# Sequence variants of a minibinder against RecX

The target is the regulatory protein RecX from Flavobacteriaceae.

Target sequence: MSKEFPTIKEAIQKLEYFCAYQERCHQEVVSKLLDLRMTTIEIDEILVYLITNNFLNEERFACAFARGKHRMKHWGKIRIVNELKCRGISKYNIDKALQEISDEEYCQTFDNIANKNWLSITEKNKLKKRQKFCDYLLRRGFESQLVYEKVKELESQSI

Starting binder: QSPEDMTPAQLREEIAKLEQHLNAMLKLREAVRKDIEKEGPSLEEIEVLIADYRARLFEARRVLA

Every structure and binding outcome here is predicted by a model, and none comes from an experiment.

## 1. Positions 17 and 25

The starting binder is the current lead. Its K17 forms a salt bridge with target E23 and touches N54 and R60, while its M25 rests against target E16, Y17 and A20. What happens with K to Q at position 17 and M to Y at position 25?

Result: The candidate scores far below the lead and has no reliable pose. Lost charge or added bulk could be responsible.

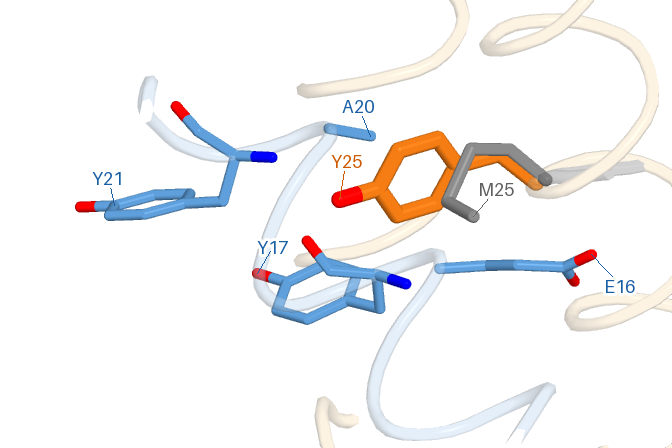
M to Y at position 25, overlaid on the earlier pose, with the old side chain gray, the new one orange and target E16, Y17, A20 and Y21 blue. Throughout, dashed lines are the polar contacts of just the one model drawn; the text counts only contacts that most of the models share.

## 2. Positions 13 and 25

Binder E13 only grazes target N54, whereas M25 lies against target E16, Y17 and A20. How do E to L at position 13 and M to Q at position 25 fare?

Result: The modelled interaction gets much weaker, with no trustworthy placement. A polar amide may suit this patch poorly, though either mutation could contribute.

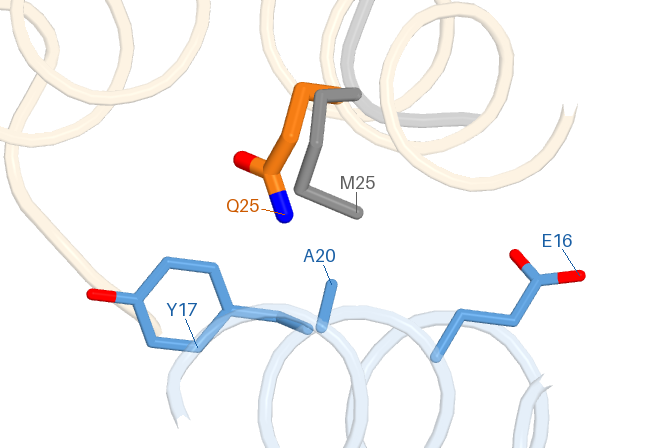
M to Q at position 25, overlaid on the earlier pose beside target E16, Y17 and A20.

## 3. Position 17

Binder K17 pairs with target E23 and touches N54 and the similarly charged R60. Does K to R at position 17 matter?

Result: The candidate scores about level, so the lead stays. R17 touches target N54 and R60 without the salt bridge, and binder H21 loses contact with target A20.

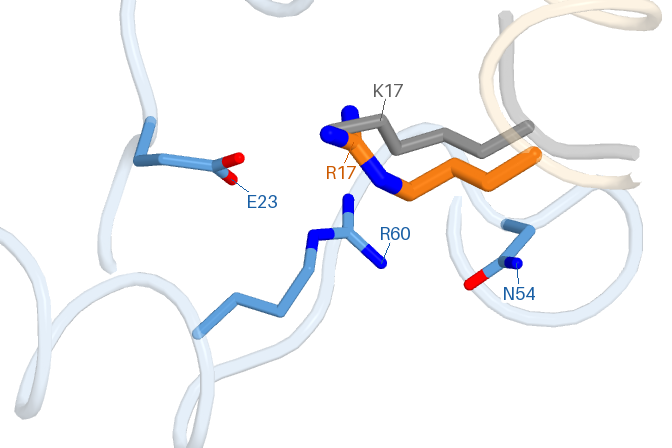
K to R at position 17, with target E23, N54 and R60.

## 4. Position 21

Binder H21, in the first helix, sits against target A20 and F55 and hydrogen-bonds to the backbone of N54. What does H to L at position 21 do?

Result: It makes the modelled interaction much weaker and the pose uncertain. Leucine probably cannot replace a flat ring with polar edges.

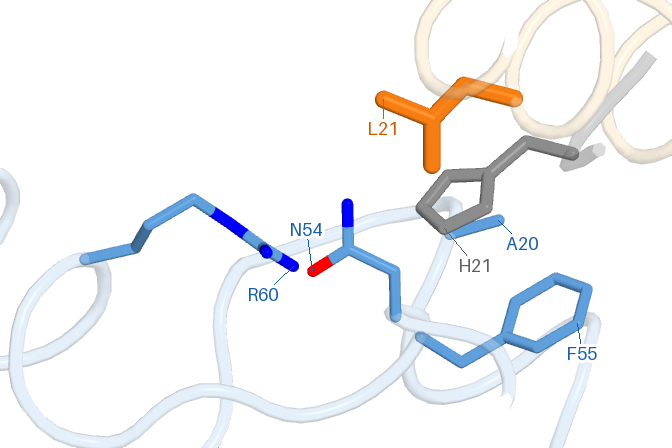
H to L at position 21, with target A20, N54, F55 and R60.

## 5. Position 21

Methionine is longer and more flexible than leucine. What about H to M at position 21, where histidine meets target A20, N54 and F55?

Result: This candidate also scores far below the lead, without a dependable pose. Both substitutions suggest that hydrophobicity alone is insufficient here.

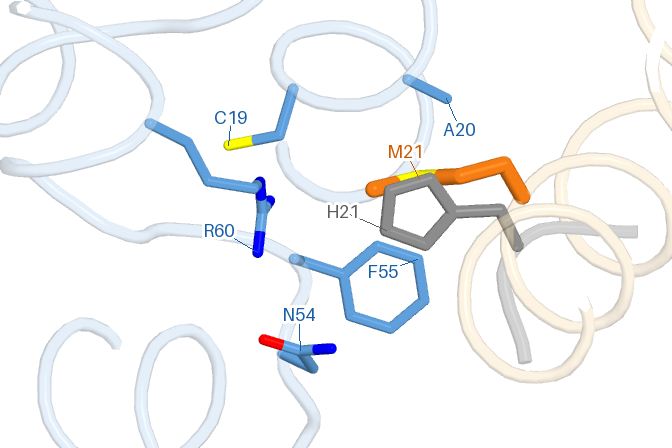
H to M at position 21, with target C19, A20, N54, F55 and R60.

## 6. Positions 17 and 36

Binder K17 meets target E23, N54 and R60, while the binder's loop residue I36 has no lasting target contact. What follows from K to R at position 17 with I to L at position 36?

Result: The modelled interaction is essentially unchanged, and neither mutation is kept. R17 reproduces lysine's contacts, salt bridge included, and L36 gains no steady partner, which plausibly explains the tie.

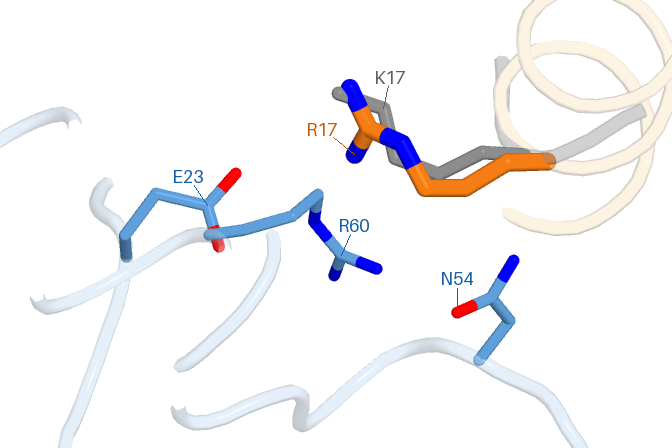
K to R at position 17, beside target E23, N54 and R60.

## 7. Positions 25 and 38

Binder M25 covers target E16, Y17 and A20, while K38, in the binder's loop, makes no consistent contact. Where do M to Q at position 25 and K to M at position 38 rank?

Result: The pair scores far below the lead, and its placement is unresolved. Glutamine at 25 has now fared badly alongside two different peripheral mutations, making it the likelier cause.

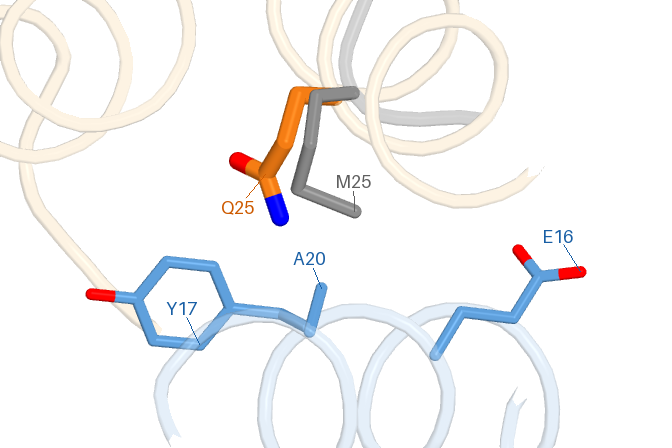
M to Q at position 25, superimposed on the earlier pose with target E16, Y17 and A20.

## 8. Position 20

Binder Q20, in the first helix, lightly brushes target N53, N54 and F55. What is the effect of Q to K at position 20?

Result: The modelled interaction gets weaker, and no reliable pose emerges. Glutamine's faint contacts do not explain the loss.

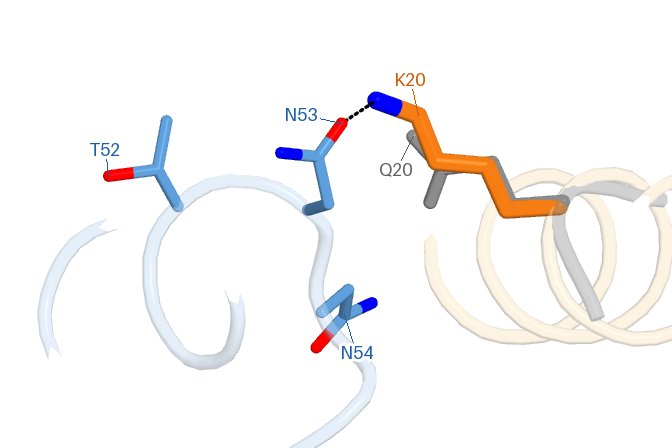
Q to K at position 20, with target T52, N53 and N54.

## 9. Position 25

Binder M25 reaches across target E16, Y17 and A20. What happens with M to S at position 25 alone?

Result: Serine scores far below methionine, and the binder cannot be placed with confidence. With the tyrosine and glutamine candidates, this suggests a preference for a long, flexible, nonpolar side chain.

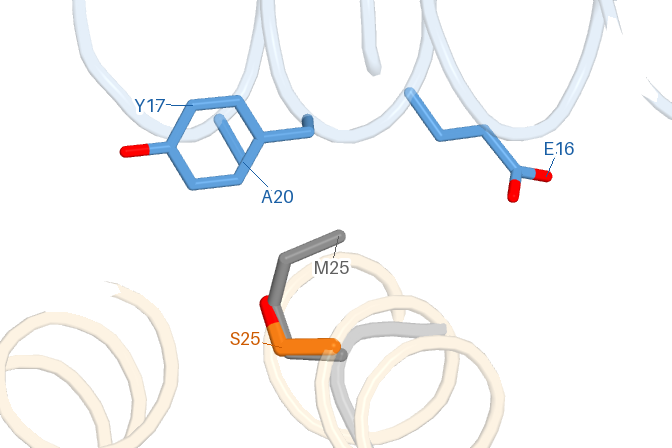
M to S at position 25, overlaid on the earlier pose near target E16, Y17 and A20.

## 10. Position 41

P41, in the binder's loop, leans on target Y17. How does P to L at position 41 compare?

Result: The modelled interaction becomes much weaker, with an uncertain pose. Proline may both shape the loop and fit compactly against the tyrosine ring.

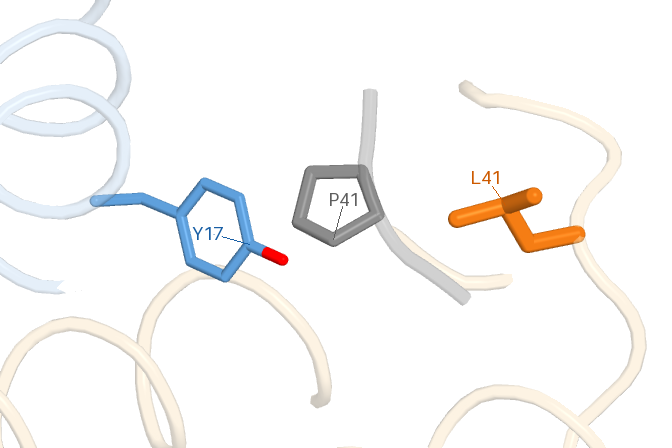
P to L at position 41, overlaid on the earlier pose beside target Y17.

## 11. Positions 31 and 39

Binder A31, in the first helix, just reaches target Q13, and the binder's loop residue E39 makes a backbone hydrogen bond to target K14. What do A to D at position 31 and E to R at position 39 bring?

Result: The candidate lands far below the lead and lacks a credible pose. Arginine might repel target K14, or aspartate might unsettle the helix, but their effects cannot be separated.

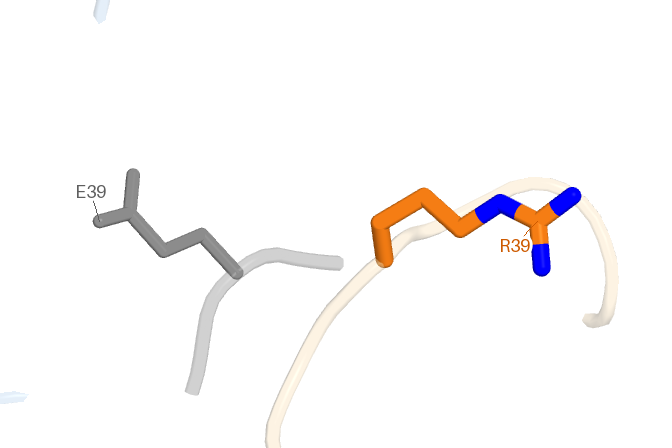
E to R at position 39, overlaid on the earlier pose, with no target residue near enough to draw.

## 12. Position 49

L49, in the binder's second helix, presses against target Y17 and A20. What does L to V at position 49 change?

Result: The modelled interaction gets much stronger, and this candidate becomes the current lead. The pose shifts, bringing binder V49 and M25 against target Y21. Binder Q20 now hydrogen-bonds to the target N53 backbone and touches F55. Binder A24 loses target E16 and F55, and binder M25 also leaves E16. The shorter side chain seems to let the binder settle differently.

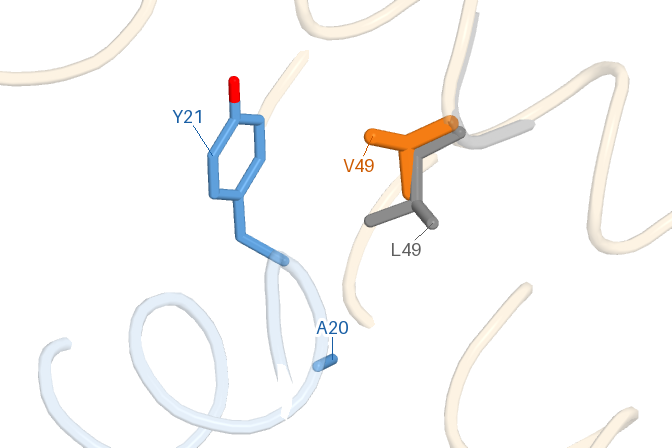
L to V at position 49, with the old binder laid onto the new pose beside target A20 and Y21.

## 13. Positions 20 and 58

In the lead carrying V49, Q20 bonds to the target N53 backbone and touches F55, while binder F58 has no persistent target contact. What about Q to R at position 20 with F to A at position 58?

Result: The candidate scores above the lead, and both mutations are kept. R20 retains glutamine's contacts, binder A24 regains target E16, and binder H21 loses its hydrogen bond to target N54. These changes do not clearly explain the gain, and neither mutation can be credited alone.

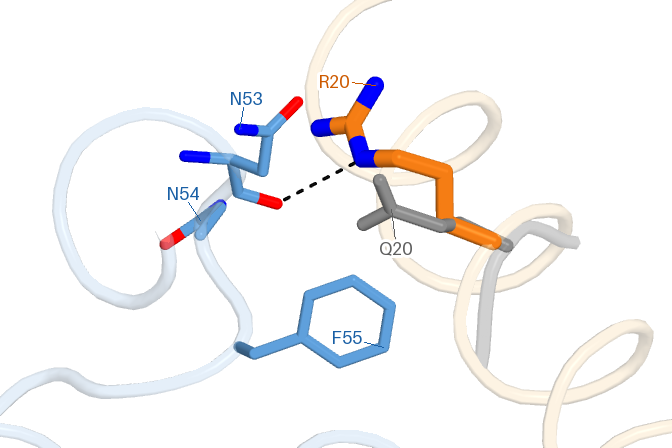
Q to R at position 20, with target N53, N54 and F55.

## 14. Position 53

Binder Y53, in the second helix, lies against target A20 and hydrogen-bonds to its backbone. How does Y to L at position 53 fare?

Result: The modelled interaction is much weaker, with no dependable placement, so tyrosine stays. Leucine lacks both the ring and the hydroxyl, either of which may matter.

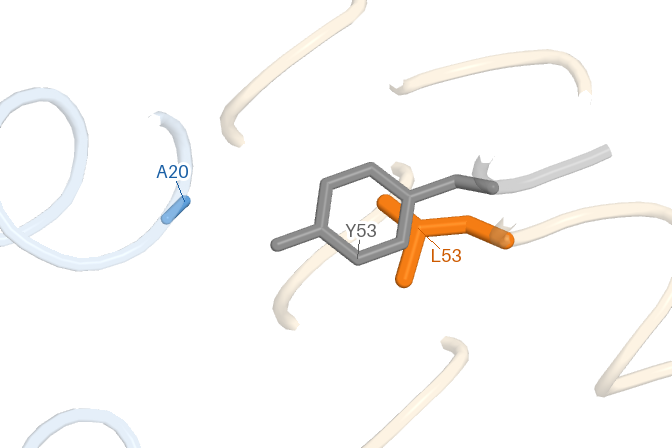
Y to L at position 53, with target A20.

## 15. Position 49

Binder V49 touches target Y21. What happens with V to T at position 49, which exchanges a methyl group for a hydroxyl?

Result: Threonine scores below valine and is dropped. T49 still meets target Y21, and binder R20 adds contact with target N53, but binder M25 loses target Y17. Taken with leucine, this suggests that the position suits something both compact and nonpolar.

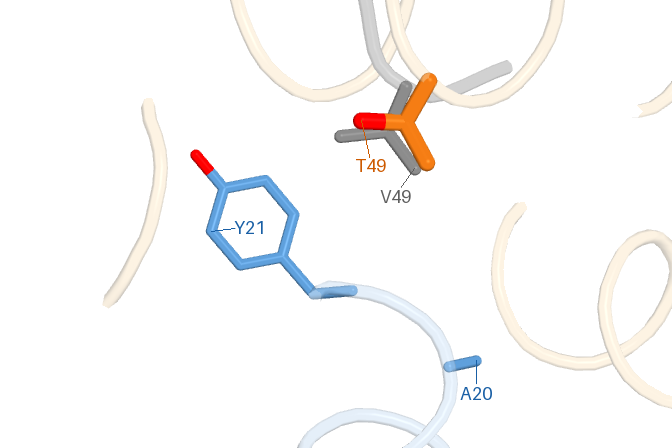
V to T at position 49, with target A20 and Y21.

## 16. Position 17

In the current lead, K17 touches target N54 and lies near R60, with no salt bridge to E23. What does K to R at position 17 do in this setting?

Result: The modelled interaction gets stronger, and the mutation is kept. R17 bridges to target E23 and touches N54 and R60, despite the latter's positive charge. Arginine may help here because it restores a pairing that lysine still supplied in the starting binder.

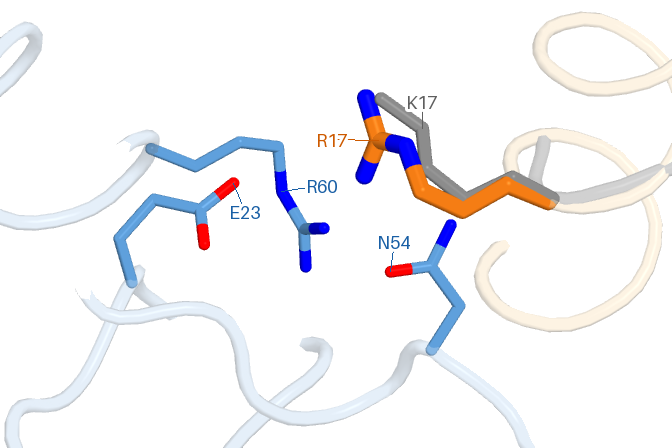
K to R at position 17, alongside target E23, N54 and R60.

## What the predictions favor

The highest-ranked variant is candidate 16, which scores far above the start. It carries K to R at position 17, Q to R at position 20, L to V at position 49 and F to A at position 58.

Final binder: QSPEDMTPAQLREEIARLERHLNAMLKLREAVRKDIEKEGPSLEEIEVVIADYRARLAEARRVLA

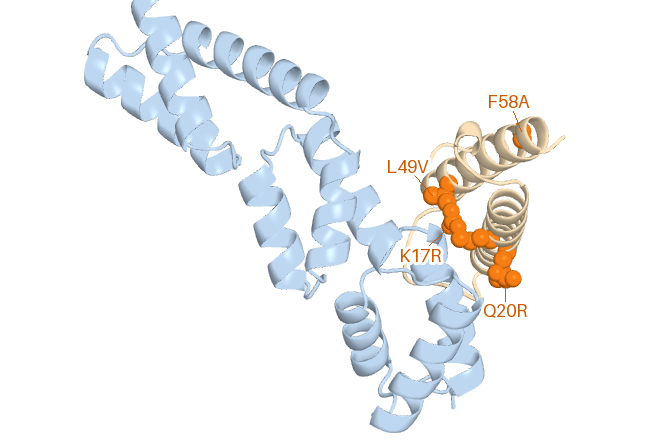
The whole final complex, with the target pale blue, the binder pale orange and side chains that differ from the start as orange spheres.

The predictions favor a close nonpolar fit over target Y17, A20 and Y21. The binder supplies it with flexible methionine at 25, compact valine at 49 and proline at 41, while its Y53 bonds to the target A20 backbone. Binder K27, L28 and E45 also touch these target tyrosines, and binder E37 pairs with target K14, though none of these positions is tested.

Beside that patch, the predictions favor histidine at binder position 21, against target A20 and F55, and arginine at 17 to reach target E23 once the other mutations are present. Binder R20 bonds to the target N53 backbone, but its benefit appears only together with A58.

The choices predicted to weaken binding are leucine or methionine at 21, serine and probably glutamine at 25, leucine at 41 or 53, and leucine or threonine in place of valine at 49. Lysine at 20 is also disfavored in the starting binder.